How does a small protein hold on to a surface that is oily in some places and polar in others? The site here, on a nitroreductase from the Terrabacteria group, mixes aromatic and aliphatic side chains with positive charges and exposed loop backbone. Covering it means displacing water, and any polar group buried along the way needs a new partner.

The target sequence is: MVGVIHHRGRKSGRMYATPLGMRPLGDAFVMPRTFGENAAWYLNVKAAGWCVVTYRGREYTLVEPQVIEYSAAAPAFPRYELLQFRLIGINEYLRMRQAPADWSESTTRAPLMARA

The starting design, an 80-residue minibinder, is: MSEEEREALIRLIEEIAENPGRWYRAMPEYAEEVAKYRREPPDDEDFKESSPEKTLSFLAKMIVTSILIIVALILYIILN

Modelled complex:
Amino acid sequence: MVGVIHHRGRKSGRMYATPLGMRPLGDAFVMPRTFGENAAWYLNVKAAGWCVVTYRGREYTLVEPQVIEYSAAAPAFPRYELLQFRLIGINEYLRMRQAPADWSESTTRAPLMARA
Amino acid sequence: MSEEEREALIRLIEEIAENPGRWYRAMPEYAEEVAKYRREPPDDEDFKESSPEKTLSFLAKMIVTSILIIVALILYIILN
Repeated sequence: MVGVIHHRGRKSGRMYATPLGMRPLGDAFVMPRTFGENAAWYLNVKAAGWCVVTYRGREYTLVEPQVIEYSAAAPAFPRYELLQFRLIGINEYLRMRQAPADWSESTTRAPLMARA
Repeated sequence: MSEEEREALIRLIEEIAENPGRWYRAMPEYAEEVAKYRREPPDDEDFKESSPEKTLSFLAKMIVTSILIIVALILYIILN
């Protein structure tokens, strides 16, 4: 349930490491918004469009951040964790897909091609 | 309740108890990372908005809610 998200600062371009709740769902990872809507990891990942996570000893490059709500996130977590998140007041989740093997940062700068 | 149901509830309690430990083990490294940058602050706000107080508050909430759920499960086992 816990991994480390490596996110690039939206102003500095530096990489930071933040421990975070996360669980895989299909070819994606779902992450509750745990530190509020102004959390640096959340703002940085949305601005960059990518991140790298270390989860259970493996590294994954993630792309396409999507803000999703409880109903879309629910399949990724056991019911007791969903209860905990709701008791804490977490209402938003971030879903990101694993990048294809040939992905590079430069490919995220072609939005018309990315919408296909 | 059946013996199988009791054993399943005990396994659930054990699973719930492991999650706060995973968060707790990550907390000192995160707090130390933030403390390092506070001693030598970076020139930007990309990290400063990741408050260690928010991380500690979240972990405390996860621990407290885990304890509450475990206590409720133990009481259910005792009463049934």

All structures and binding outcomes here come from computer prediction, with nothing measured in the lab.

At the start, the binder's first helix meets target M1, V2, P19 and Y80. Its long loop reaches the target's R10 to S12 stretch, Y16 and A40, and its second helix lies against target F35, Q84 and I88. Each round alters the parent sequence, meaning the best design so far, and every change is to the binder.

The first round tries M27->H in the first helix. With this change in place, the binder is predicted to bind far worse. Binder M27 has no steady contact with the target, yet the histidine variant cannot be placed on the target with any confidence. The contacts do not explain this, and methionine stays.

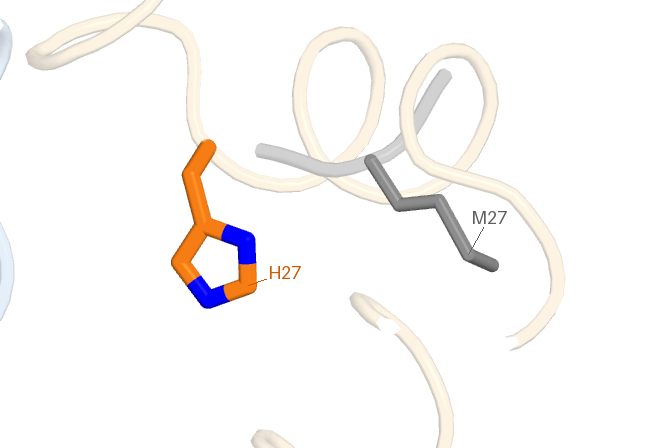
M27->H is overlaid on the parent's pose, old side chain gray and new one orange, with no target residue (otherwise blue) near enough to draw. Throughout, dashed lines are the polar contacts of just the one model drawn; the text goes by what most predictions agree on, which may be fewer bonds.

Next come P41->N and S50->D in the loop, with T55->I in the second helix. In this binder, the combination greatly boosts predicted binding. Binder D50 keeps the serine's hydrogen bond to the backbone of target A40 and also nestles against A39 and A40. Binder I55 meets target F35 as threonine did, but offers the ring a wholly nonpolar surface, while binder N41 only grazes target R14.

Elsewhere, binder M27 settles onto target P19 and F35, and binder E15 gains a hydrogen bond to target Y80, although binder D46 loses its backbone hydrogen bond to target N44. No single change can take the credit, and all three enter the parent sequence.

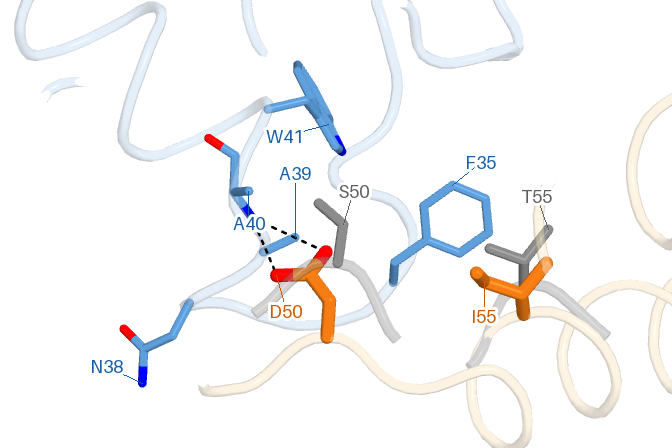
S50->D and T55->I are shown with target F35, N38, A39, A40 and W41.

Once W23->H is in the first helix, affinity is expected to be about the same. The binder's tryptophan spreads over target M1, V2, L20 and G21, whereas the smaller histidine reaches only V2. Binder M62 also leaves target F85, but binder Y24 moves against target V2, which may compensate. The parent sequence keeps W23.

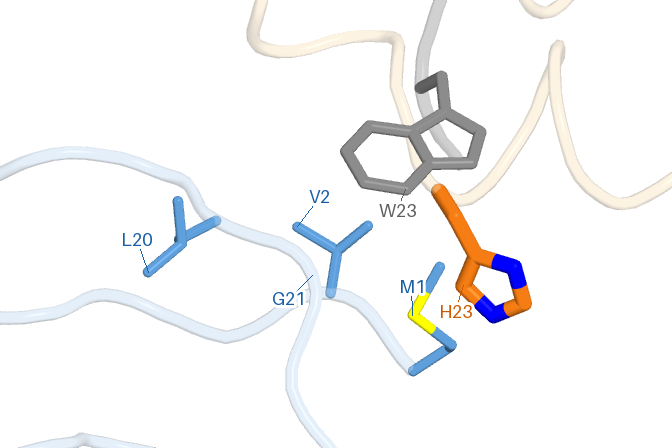
W23->H is shown with target M1, V2, L20 and G21.

After the loop change D50->L, modelled binding moves downward. Leucine turns to target F35, giving up the aspartate's fit against A39 and A40 and its hydrogen bond to the A40 backbone. Binder D46 and E49 lose hydrogen bonds to target R10 and N38, respectively, though binder N41 gains one to target R14. A polar anchor at position 50 probably helps seat the surrounding loop, and D50 stays.

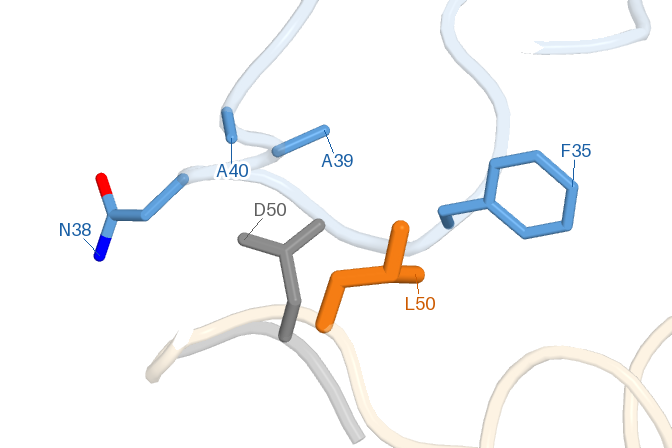
D50->L is shown with target F35, N38, A39 and A40.

The next round combines E15->K and A26->G in the first helix with F58->L in the second. Predicted affinity decreases sharply. Binder position 15 loses its hydrogen bond and packing with target Y80, and glycine lacks the methyl group that touched target P19. Binder L58 still meets target T34 and F35 but no longer reaches I88. The binder shifts to a different pose, so the damage is hard to apportion, and none of the changes is kept.

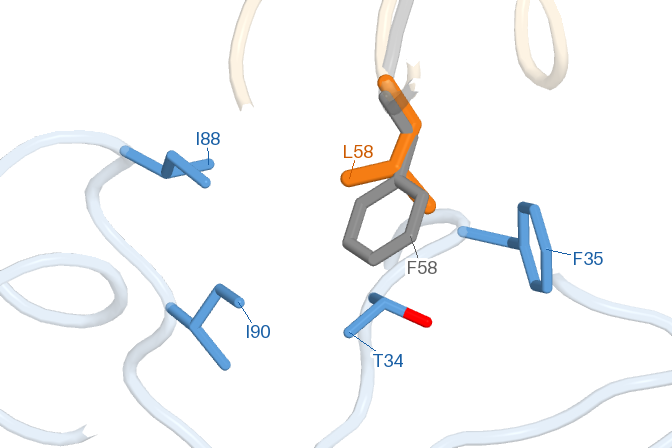
F58->L is shown with target T34, F35, I88 and I90.

With K54->V in the second helix, the binder is predicted to bind about as well as before. The lysine only brushes target F35, while valine rests against it. A nonpolar side chain suits that ring, but the added contact brings no clear benefit, and K54 stays.

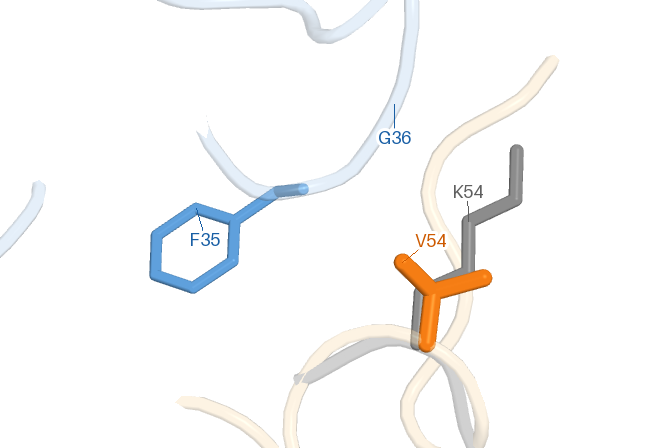
K54->V is shown with target F35 and G36.

Another round makes E15->M in the first helix, D46->L in the loop and T65->F in the second helix. Together they greatly reduce predicted binding, and no reliable bound arrangement emerges. In the parent, binder D46 forms a salt bridge with target R10 and hydrogen bonds to the backbone of R10, K11 and S12, as well as to the S12 and Y16 side chains. Binder E15 and T65 hydrogen bond to target Y80 and Q84, respectively.

The nonpolar replacements cannot reproduce this chemistry. Losing D46 is a natural suspect, but it is not tested alone. The whole set is dropped.

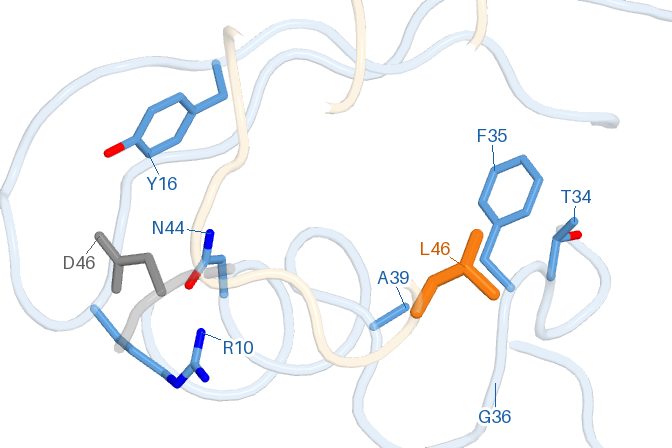
D46->L is overlaid on the parent's pose, among target residues including R10, Y16, F35 and N44.

Once I16->L is in the first helix and E45->Y and D50->N are in the loop, affinity is expected to be much lower. Binder L16 loses the isoleucine's contact with target Y80, and binder Y45 gives up the salt bridge to target K11. Binder N50 leaves target A39 and A40 and merely skims T18. Two of these swaps look conservative, but the pose shifts, and the lost contacts could be either cause or consequence of that movement. The parent sequence stands.

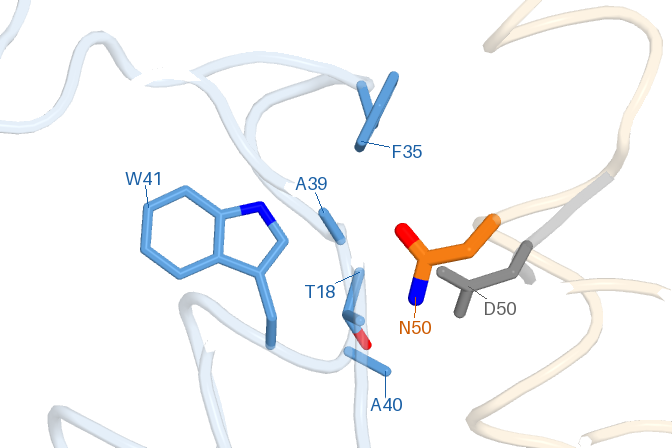
D50->N is shown with the parent laid onto the variant's pose, beside target T18, F35, A39, A40 and W41.

After F47->Y in the loop, together with K54->G and K61->P in the second helix, computed binding moves steeply downward. Binder Y47 stays against target Y16 and adds a hydrogen bond to the A17 backbone, but loses touch with A40. Binder position 54 still only grazes target F35, and binder P61 gives up the lysine's contact with target I88. Glycine and proline both tend to destabilize helices, which could explain why the pose shifts, though neither is tested alone. All three are discarded.

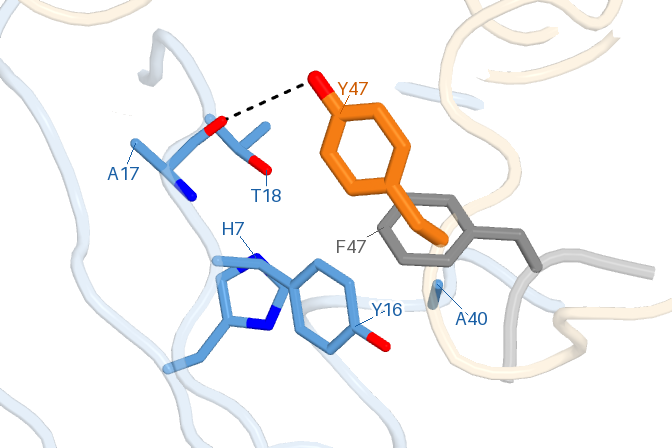
F47->Y is shown with target H7, Y16, A17, T18 and A40.

Following E45->D in the loop, predicted affinity is roughly maintained. Both acids lie against target K11 and form a salt bridge with it, so the flexible lysine seems able to accommodate a partner one carbon shorter. The parent sequence retains E45.

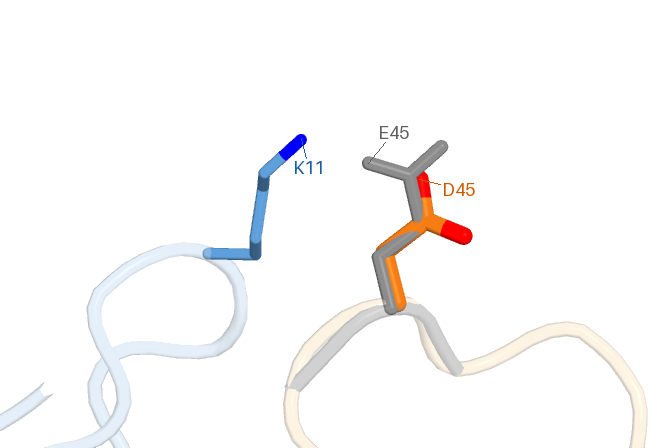
E45->D is shown with target K11.

With R22->E in the first helix, the binder is predicted to bind better. Arginine simply rests against target V2. Glutamate keeps that contact and adds hydrogen bonds to the backbone of target M1 and V2. A carboxylate can accept hydrogen bonds from backbone NH groups, which arginine's side chain cannot, and its charge may also suit the amino terminus of the chain as modelled. E22 joins the parent sequence.

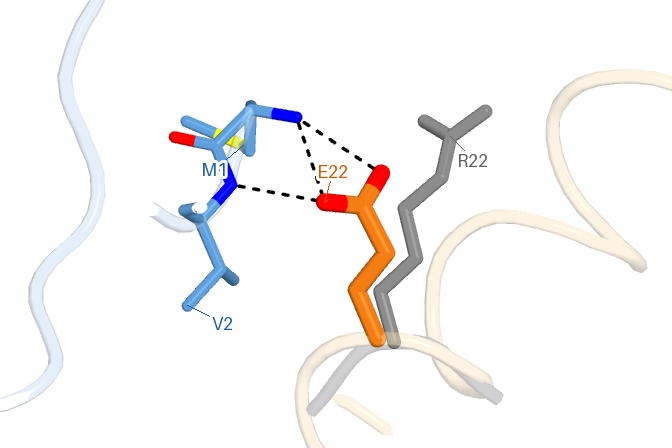
R22->E is shown with target M1 and V2.

The next round revisits M27->H on the updated parent. In this binder, the change greatly reduces predicted binding. Binder M27 now lies against target P19 and F35, and with histidine there is again no dependable placement. A rigid, polar ring is plausibly a poor substitute for flexible, oily methionine. Because the change also hurt when M27 had no steady target contact, methionine may support the binder's own structure too. It stays.

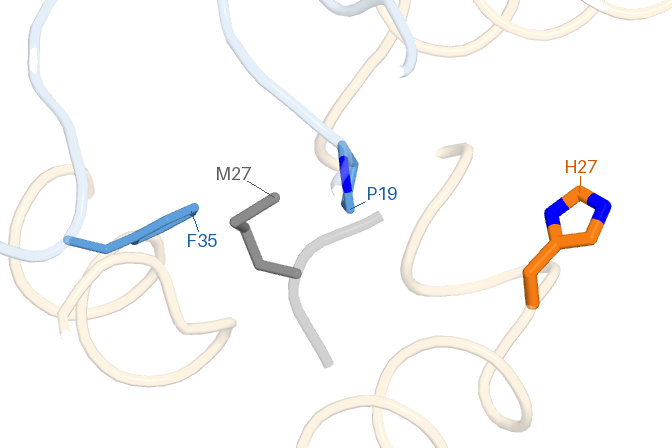
M27->H is overlaid on the parent's pose beside target P19 and F35.

Once Y37->A is in the first helix, affinity is expected to be essentially unchanged. The binder's tyrosine touches and hydrogen bonds to target Y16, and alanine does neither. Binder E45 gains a backbone hydrogen bond to target R10, which may offset the loss, or the tyrosine may simply contribute little. Y37 remains in the parent sequence.

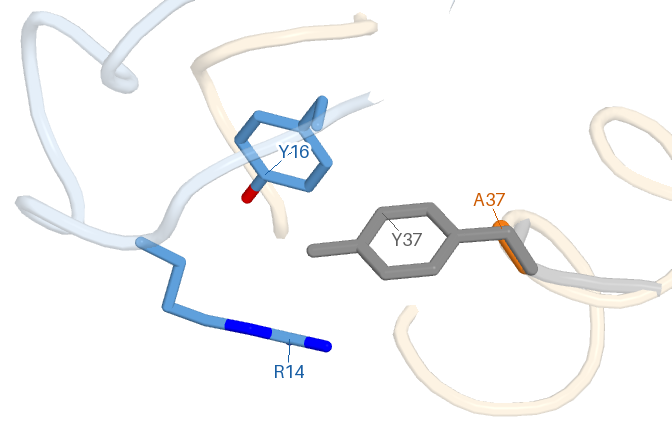
Y37->A is shown with target R14 and Y16.

After E22->K and Y30->D in the first helix and D44->K in the loop, modelled binding falls a long way, leaving no trustworthy complex to inspect. The lysines replace acids that hydrogen bond to the target, binder E22 at the M1 and V2 backbone and binder D44 at Y16. Aspartate puts a charge where binder Y30 covered target T18, P19 and F35 and hydrogen bonded to T18. Any of these could be costly, and none is carried forward.

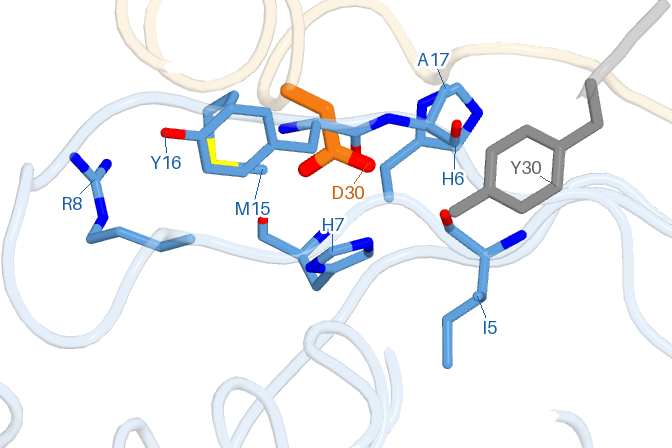
Y30->D is overlaid on the parent's pose, with target residues including H7, R8, Y16 and A17.

Following F58->Q in the second helix, predicted affinity decreases. The binder's phenylalanine spans target T34, F35, I88 and I90, while glutamine keeps only T34 and F35. Binder W23 and M62 also lose touch with target L20 and F85, respectively. Leucine likewise fell short of target I88 earlier, which suggests that it takes a large nonpolar side chain to bridge this patch. F58 stays.

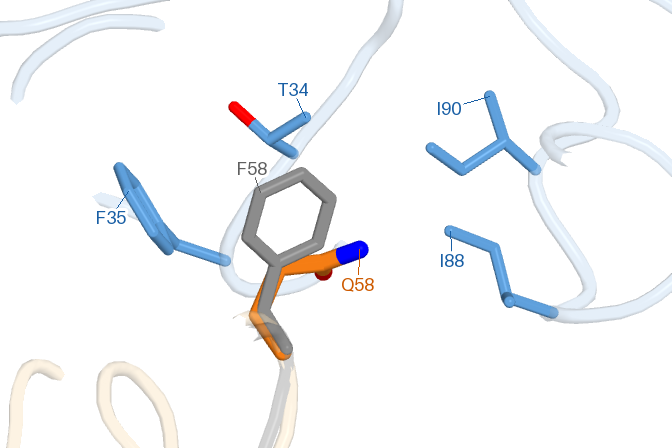
F58->Q is shown with target T34, F35, I88 and I90.

With M27->H and Y30->H in the first helix and K54->V in the second, the binder is predicted to bind far worse. Its position on the target becomes uncertain, so new contacts cannot be read. Both histidines replace residues that cover target P19 and F35. On its own, K54->V made little difference in an earlier parent, whereas M27->H is enough for a large loss, leaving the effect of Y30->H unknown. The set is dropped.

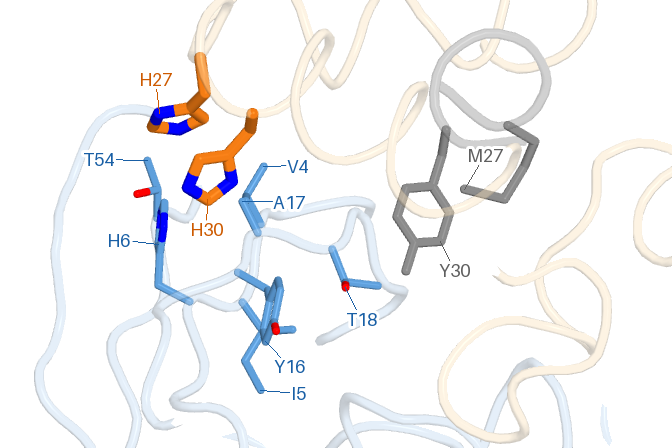
Y30->H and M27->H are overlaid on the parent's pose, with target residues including V4, Y16, A17 and T18.

The next round puts W23->H, M27->H and Y30->H along one face of the first helix. The trio greatly reduces predicted binding, and no convincing complex forms. In the parent, these side chains cover a largely nonpolar strip of the target, including M1, V2, P19, L20 and F35. W23->H was tolerated alone, and M27->H could again account for the result without help. The parent sequence is kept.

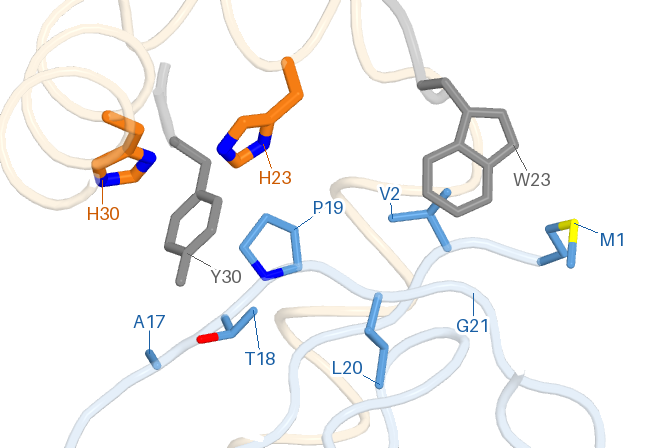
Y30->H and W23->H are overlaid on the parent's pose, with target M1, V2 and A17 through G21.

The best design overall carries R22->E, P41->N, S50->D and T55->I. It is predicted to bind far better than the starting design, and its interface is modelled with confidence.

Its sequence is: MSEEEREALIRLIEEIAENPGEWYRAMPEYAEEVAKYRRENPDDEDFKEDSPEKILSFLAKMIVTSILIIVALILYIILN

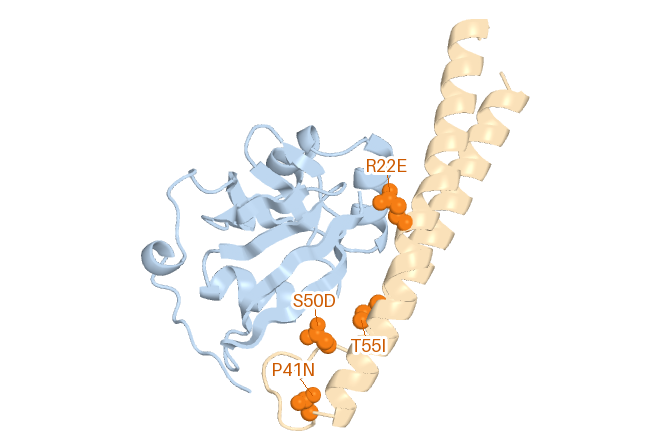
The whole final complex shows the target in pale blue and the binder in pale orange, with side chains that differ from the start as orange spheres.

For this target, the predictions favor a nonpolar center flanked by polar anchors. The clearest evidence in the center supports methionine at binder position 27, against target P19 and F35, and phenylalanine at binder position 58, bridging target F35, I88 and I90. Binder Y30 and I55 complete the packing around target F35, though neither is tested alone. At the edges, the predictions favor acids that hydrogen bond to target backbone, with binder E22 at target M1 and V2 and binder D50 at target A40.

Contacts and grouped changes suggest, less firmly, keeping binder D46 at the target's R10 to S12 loop, binder E15 and I16 on target Y80, and binder T65 on target Q84. Binder positions 23, 37, 45 and 54 each tolerate the single change tried. The predictions argue against histidine at binder position 27, glutamine at 58 and leucine at 50, and more tentatively against stripping or reversing the other acidic anchors or putting glycine and proline into the second helix.